Nanobody mutations at a helical surface of dihydroneopterin aldolase

The target is 7,8-dihydroneopterin aldolase from Actinomycetes, an enzyme of folate biosynthesis. The site is a largely helical surface where acidic side chains lie beside small and hydrophobic ones. All structures and binding effects described here are computed, and none is measured.

Target sequence: MGGDVPGTIELKGLTVHGHHGVYENERAQGQAFVVDVSLEVDLQKSIASDEVGDTVHYGELADELAAIVAGEPVKLIETLTSRLLDHCLSSPLVQAATVTVHKPHAPIPHAFGDVAVTLSGRRS

Starting nanobody: QVQLQESGGGLVQPGGSLRLSCAASGLISRIIAMSWYRQAPGKERELVATTFPRSGGTQYADSVKGRFTISRDNAKNTVSLQMNSLKPEDTAVYYCNLADKDSGYVENYWGQGTQVTVSS

A model of the two together, with the target as the first chain:
């Protein structure tokens, strides 16, 4: 009678060259963006079936997220993060998602380790 | 390499409909995404719709949700954009984009664009 096996699938450190930013040199030359994704998924069916079709195919997801990051530039990383989040939530197996986009080489005239934006959402 | 050819643009009255088509040809390895973008005069190019052939997912800009539908003919590597309830704000050059993965690299290909004008 128990049905759910709640689980998390994570894709961390997906590094993609992209041209997002407000400055001309950022948009012309680009820089590395790092994406972390955490997906809330009910894993009951995939554990029982051992079939890739019953779970999130994280290799294909990585390709699709990378295509978004390498695609048409936006100005703000929160805009990029929102597009990545929407894509994660479009998968019918994903109940909730959290996406972080890192811009570690942001053109900030100070010493820093990282700049990142995190957005979370739930399938409606 | 990969060549994209858009068609279906034109002049239409507000409230009307158009269907854009984009055919991909050439050496295609593995399509990751096919998209429509648009650029109005004096504005930056913006994403309109994307389809992801392997997952079946789609994305739409908020301004077109419920009015535009992206679809794909898998057999012909053709993507279409059905545009209903057109508004003057939809006036732009519409570009097809294809993201293709070959040997671990993703390449983006662009068409030359097709003009859509919504005017009374």
């Amino acid at each position: 009678m128990g049905g759910d096996v709640p689980g998390t699938i994570e894709l961390k450190g997906l590094t993609v060259h992209g041209h997002h930013g407000v400055y001309e040199n950022e948009r012309a030359q680009g820089q590395a963006f790092v994406v972390d994704v955490s997906l809330e998924v009910d894993l009951q069916k995939s554990i029982a079936s051992d079939e890739v079709g019953d779970t999130v195919h994280y290799g294909e997801l990585a390709d699709e997220l990378a295509a978004i990051v390498a695609g048409e530039p936006v100005k703000l990383i929160e805009t990029l993060t929102s597009r990545l989040l929407d894509h994660c939530l479009s998968s019918p197996l994903v109940q909730a998602a959290t996406v972080t986009v890192h811009k570690p080489h942001a053109p900030i005239p100070h010493a820093f380790g990282d700049v990142a934006v995190t957005l979370s959402g739930r399938r409606s | 390499q990969v060549q994209l050819q858009e068609s279906g643009g034109g002049l239409v009255q507000p409230g009307g409909s158009l269907r854009l088509s984009c055919a991909a040809s050439g050496l295609i390895s593995r399509i990751i995404a096919m998209s429509w973008y648009r650029q109005a005069p004096g504005k930056e190019r913006e994403l309109v719709a994307t389809t992801f052939p392997r997952s079946g997912g789609t994305q739409y800009a908020d301004s077109v949700k419920g009015r535009f539908t992206i679809s794909r003919d898998n057999a012909k590597n053709t993507v279409s954009l059905q545009m209903n309830s057109l508004k003057p704000e939809d006036t732009a050059v519409y570009y097809c984009n294809l993201a293709d993965k070959d040997s671990g690299y993703v390449e983006n290909y662009w068409g030359q664009g097709t003009q859509v004008t919504v005017s009374s």

Numbering runs sequentially along each chain, without an antibody scheme. In the starting model, the nanobody's CDR1 and CDR2 lie against the target's helical stretch from E60 to I68, with CDR2 also reaching H87. CDR3 meets target D63, and the framework sits against the loop residue E72. All mutations are in the nanobody.

1. G57R changes a CDR2 glycine that only grazes target S90. Introduce it and you get a large improvement in predicted binding. The arginine lies against target H87, S90 and S91, probably filling space that glycine leaves empty. CDR3 also gains contacts with target A70, although nanobody Q59 loses a hydrogen bond to the backbone of target R83. This becomes the running best.

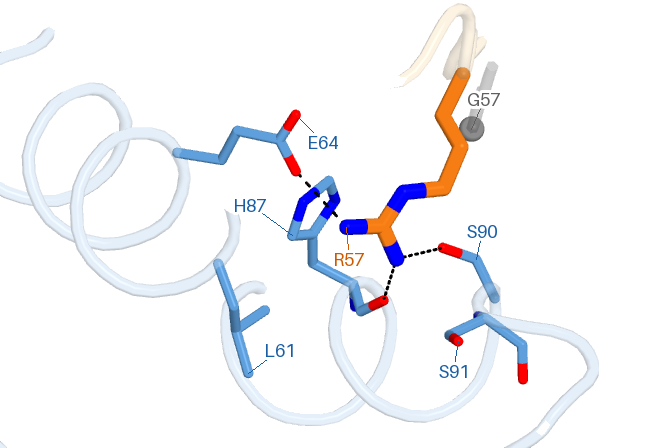
G57R near target H87, S90 and S91, with the old side chain gray, the new one orange and target residues blue. Here and below, any dashes link polar atoms that lie close in one sampled model; the text follows the consensus of the predictions, so the two can differ.

2. I32N replaces a CDR1 isoleucine resting on target D63, E64 and A67, while R57K replaces the arginine against H87, S90 and S91. In this variant, predicted recognition is far poorer, and no reliable complex emerges. Asparagine removes a hydrophobic surface and lysine lacks arginine's flat guanidinium group; either could be responsible.

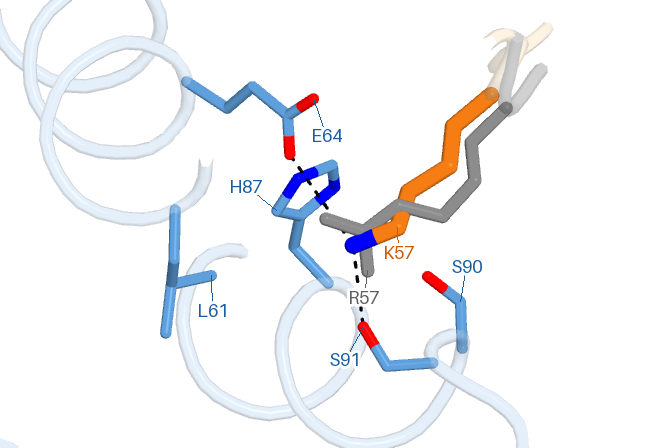
R57K beside target H87, S90 and S91.

3. V106S alters a CDR3 valine sitting on target A66 and A70. The variant is predicted to bind less strongly than the running best. Serine only brushes A70, and nanobody N108 loses its hydrogen bond to that residue's backbone. New contacts from nanobody Y105 to target D63 and A66 do not compensate. The alanine methyl groups probably favor a nonpolar partner, and valine stays.

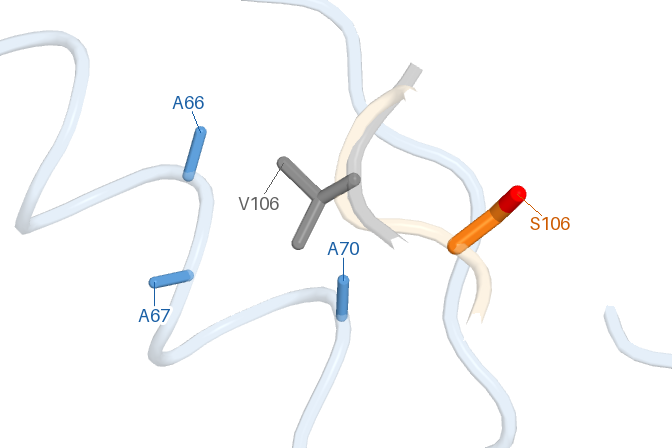
V106S beside target A66, A67 and A70.

4. I32V trims the side chain on target D63, E64 and A67, and R54Y replaces a CDR2 arginine salt-bridged to E60. Together they bring a decline in predicted binding. Valine keeps the same partners, and tyrosine rests on target H57 and E60 without the charge pairing. Nanobody R30 gains a salt bridge to E60, but R57 slips off target H87 and V106 off A70. That wider loosening may be the cost, though it cannot be assigned to either mutation.

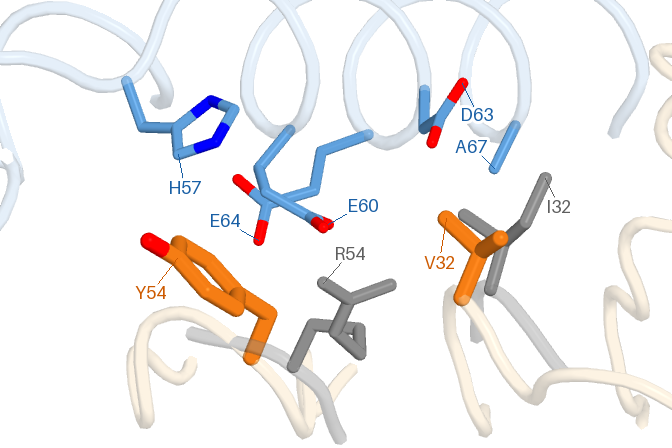
I32V and R54Y with target H57, E60, D63, E64 and A67.

5. I32K puts a charge where isoleucine meets target D63, E64 and A67, and R57S shortens the residue against H87, S90 and S91. Modelled recognition is much poorer, with no dependable placement of the nanobody. Lysine might seem suited to the nearby acids, but any such attraction apparently fails to offset the combined loss of packing.

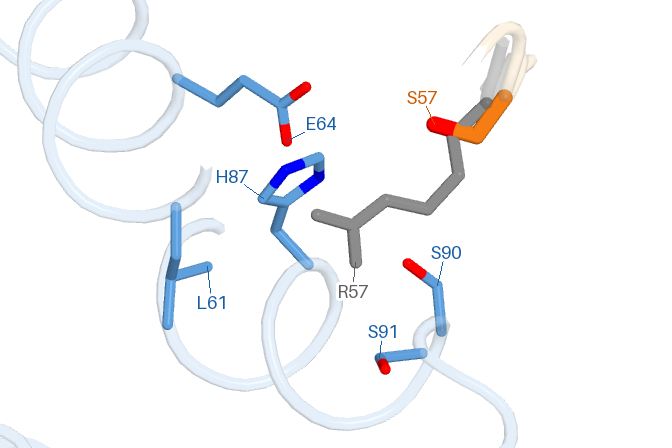
R57S near target H87, S90 and S91, with the variant laid onto the earlier design's pose.

6. R57S now accompanies V106S, changing the residues that cover target H87, S90 and S91 and the A66/A70 pair, respectively. The variant is expected to bind far less strongly than the running best, and its position is uncertain. V106S alone is milder, so losing the arginine appears to add substantial damage.

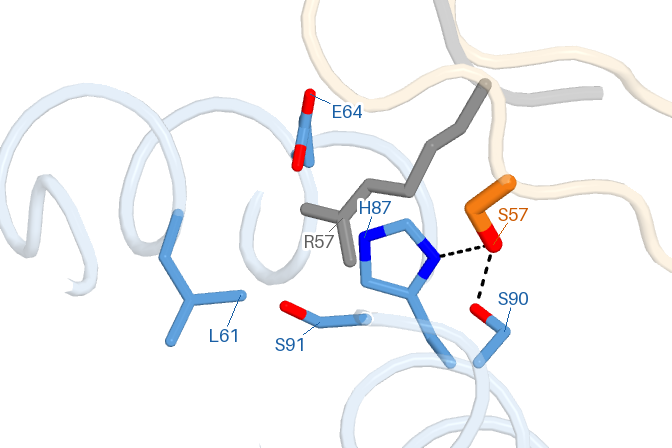
R57S beside target H87, S90 and S91.

7. S55L removes a CDR2 hydrogen bond to target E64, while R57E reverses the charge against H87, S90 and S91. Introduce both and you get essentially no shift in predicted binding. Glutamate hydrogen-bonds to H87 and still lies against it and S90, while leucine takes over S91. Nanobody R54 gains a salt bridge to E64, though contacts with target A67, A70 and K75 are lost. Positive charge at 57 thus seems dispensable in this combination. The running best is unchanged.

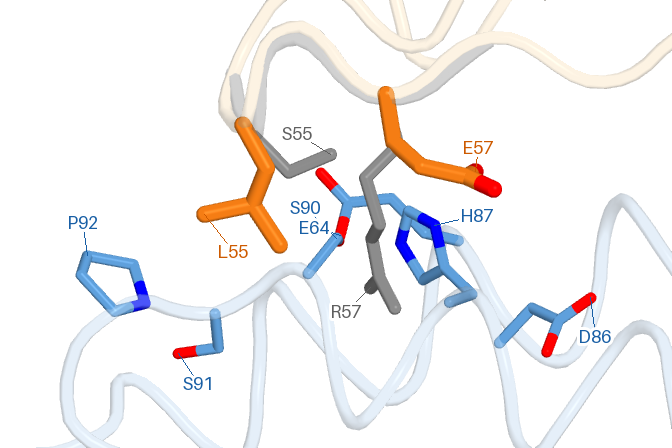
R57E and S55L near target E64, H87, S90 and S91, with the old binder laid onto the new pose.

8. I32E makes the residue on target D63, E64 and A67 acidic, and R54K changes the salt-bridge partner of E60. Predicted recognition in this variant is far poorer, and the model settles on no convincing arrangement. A carboxylate beside D63 and E64 is a plausible source of repulsion, although the pair does not isolate it.

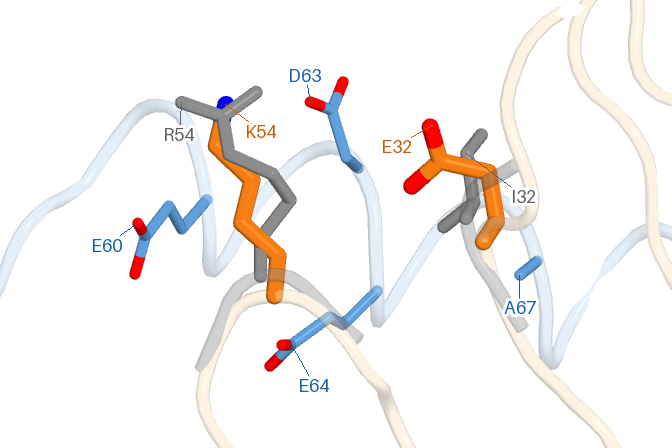
I32E and R54K with target E60, D63, E64 and A67.

9. R54K returns with K101L in CDR3; the original residues form salt bridges with target E60 and D63, respectively. This variant is predicted to bind more strongly than the running best. Lysine still rests on E60 and leucine hardly reaches D63, but both salt bridges go, as does one between nanobody R45 and target E72. Nanobody R57 gains a hydrogen bond to target H87. The contacts do not fully explain the gain, though exposed salt bridges often contribute little. Both mutations are carried forward, and their tolerance points toward I32E as the problem in design 8.

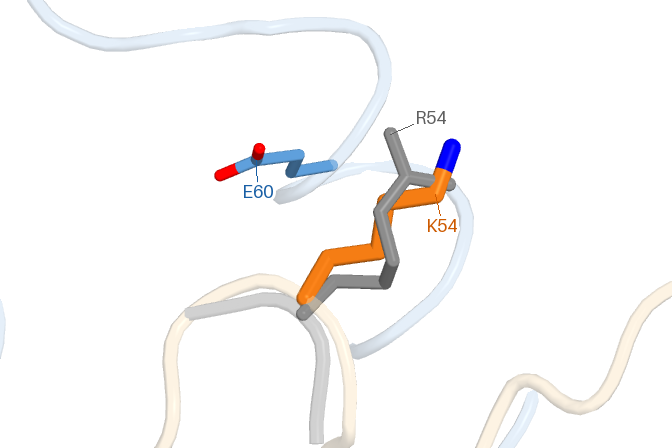
R54K beside target E60.

10. F52N replaces the CDR2 ring that lies against target E64, I68 and H87. Make this mutation and you get a steep decline in predicted binding, with no trustworthy complex. Since it comes alone, the effect belongs to position 52. A small polar amide probably cannot replace the broad nonpolar surface spanning I68 and H87.

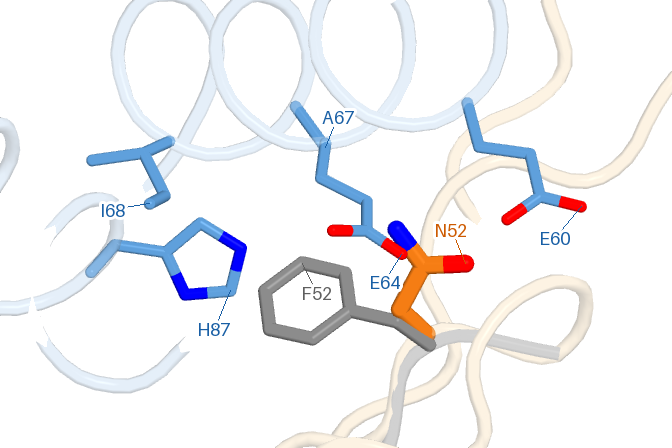
F52N near target E64, I68 and H87, with the variant laid onto the earlier design's pose.

11. I32Q changes the isoleucine now resting on target D63 and A67, and K54H changes the lysine against E60. Computed recognition is much poorer, and the nanobody's placement is unresolved. A polar residue at 32 again accompanies a large loss, suggesting that hydrophobic contact matters there, but histidine may share the blame.

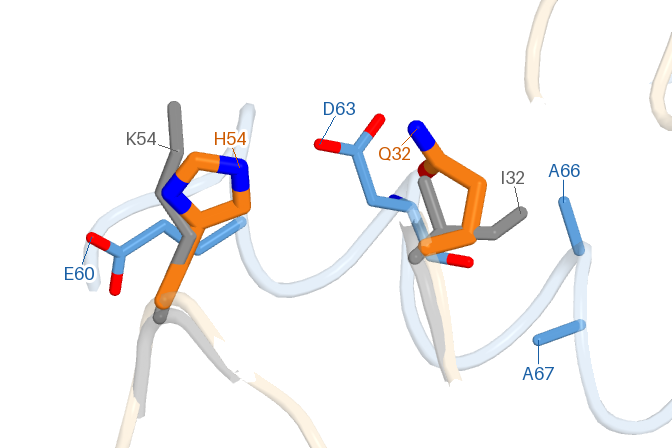
I32Q and K54H with target E60, D63, A66 and A67.

12. A99L and L101R change CDR3 residues in only marginal contact with target A67 and D63, respectively. The variant is expected to bind far more weakly than the running best, and yields no reliable structure of the complex. Leucine may crowd the space beside A67. Charge alone is a less likely explanation, since earlier designs accommodate lysine at 101.

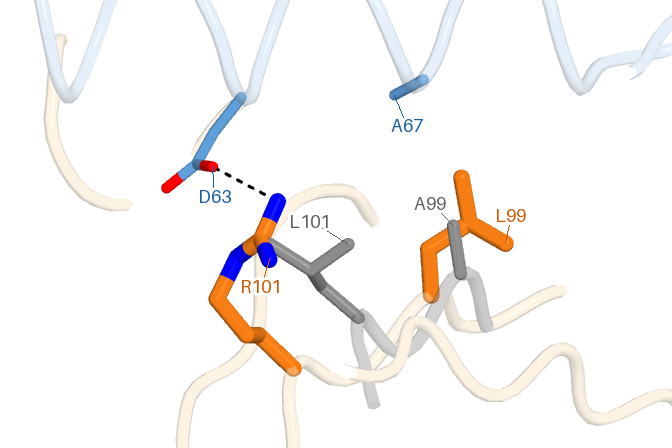
A99L and L101R near target D63 and A67.

13. I32N alters the contact with target D63 and A67, while N108H replaces a CDR3 asparagine hydrogen-bonded to the backbone of A70. Together they give a sharp fall in predicted binding and no credible docking arrangement. I32N is shared with design 2, which strengthens the suspicion against it, although histidine could also disturb the backbone hydrogen bond.

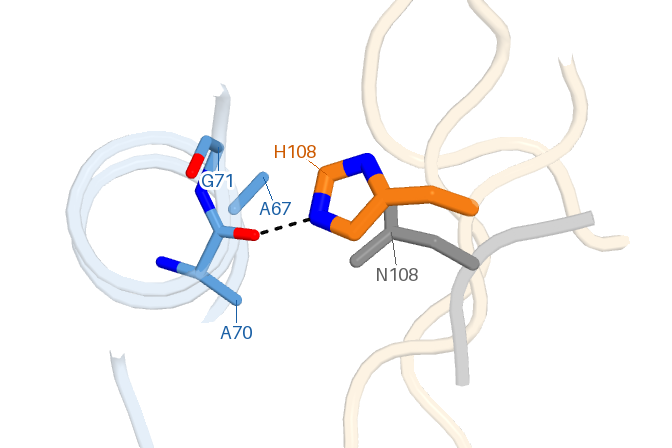
N108H beside target A67, A70 and G71.

14. Q59L replaces a CDR2 glutamine now hydrogen-bonded to target H87, and Y105E replaces a CDR3 tyrosine with no persistent target contact. In this variant, predicted recognition is better. Leucine settles against target I68, while glutamate also finds no lasting partner. Added hydrophobic contact is the most visible explanation, but an indirect contribution from Y105E cannot be excluded. Both join the running best.

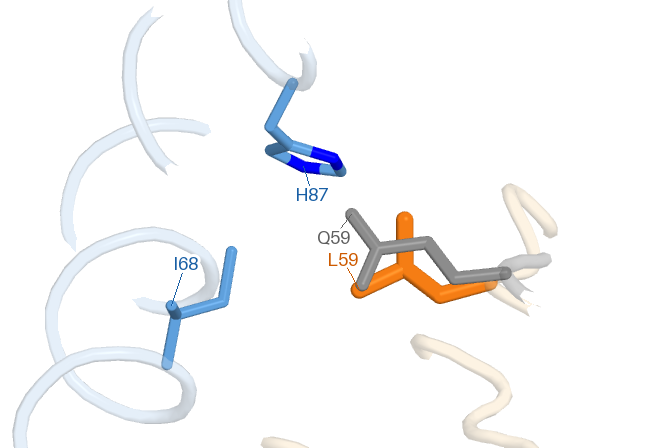
Q59L beside target I68 and H87.

15. F52S removes the ring against target E64, I68 and H87, and V106S removes the valine on A70. The variant is predicted to bind far less strongly than the running best, with no well-defined binding mode. This fits the separate results for F52N and V106S: small polar residues seem poor substitutes at both positions.

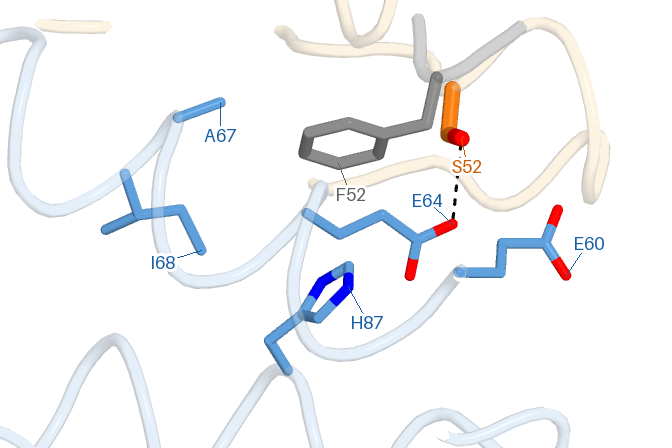
F52S near target E64, I68 and H87.

16. F52W enlarges the ring on target E64, I68 and H87. R57N shortens an arginine that by now forms a salt bridge with E64 and hydrogen bonds with H87 and S90. Introduce both and you get a large decline in predicted binding. Tryptophan keeps the ring's partners, but asparagine offers just a hydrogen bond to E64. Nanobody E44 and L47 also lose their contacts with target R27 and E72, respectively. The dismantled arginine network is a likely cause, though the larger ring may shift the framework.

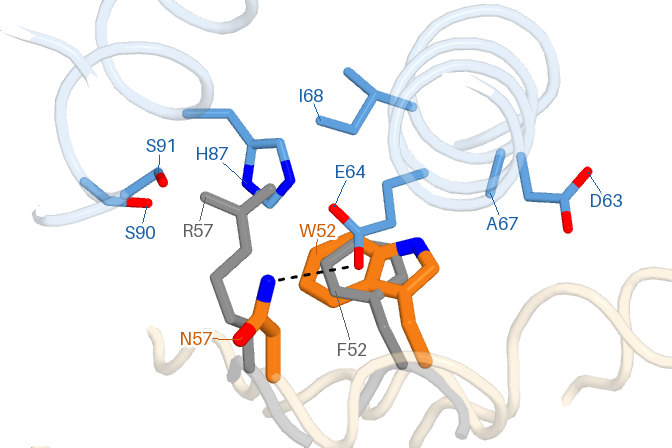
F52W and R57N with target E64, I68, H87 and S90.

The best overall is design 14, carrying R54K, G57R, Q59L, K101L and Y105E. It has a confidently modelled interface and is predicted to bind far better than the starting nanobody.

Final nanobody: QVQLQESGGGLVQPGGSLRLSCAASGLISRIIAMSWYRQAPGKERELVATTFPKSGRTLYADSVKGRFTISRDNAKNTVSLQMNSLKPEDTAVYYCNLADLDSGEVENYWGQGTQVTVSS

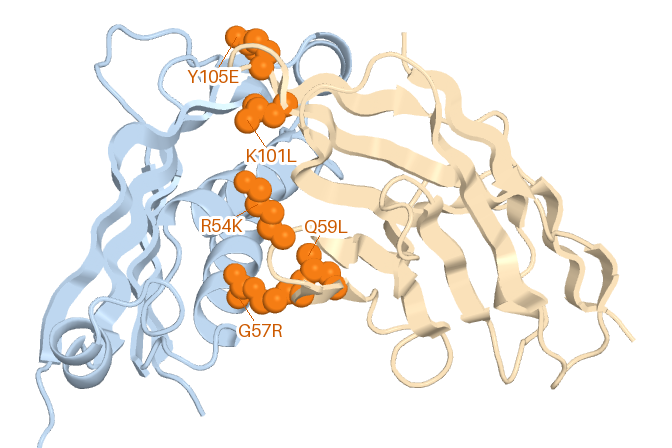
The final complex, with the target pale blue, the nanobody pale orange and side chains that differ from the start as orange spheres.

Against this target, the predictions favor hydrophobic packing bordered by well-placed polar groups. Nanobody F52 covers target I68 and H87, with L59 alongside on I68, while I32 and V106 supply nonpolar surfaces for target A67 and A70. Position 57 favors a side chain that reaches H87 and S90. Arginine gives the clearest single gain, although glutamate is tolerated together with L55.

Around these, the final model retains nanobody R30 on target D63, K54 on E60, S55 on E64 and N108 on the A70 backbone, with framework Y37 and L47 on E72 and E44 on R27. The predictions argue against small polar residues at 52 and 106 and, from paired mutations only, against polar or charged residues at 32, short ones at 57 and possibly bulk at 99. Despite the acidic surface, they favor close packing over keeping every salt bridge.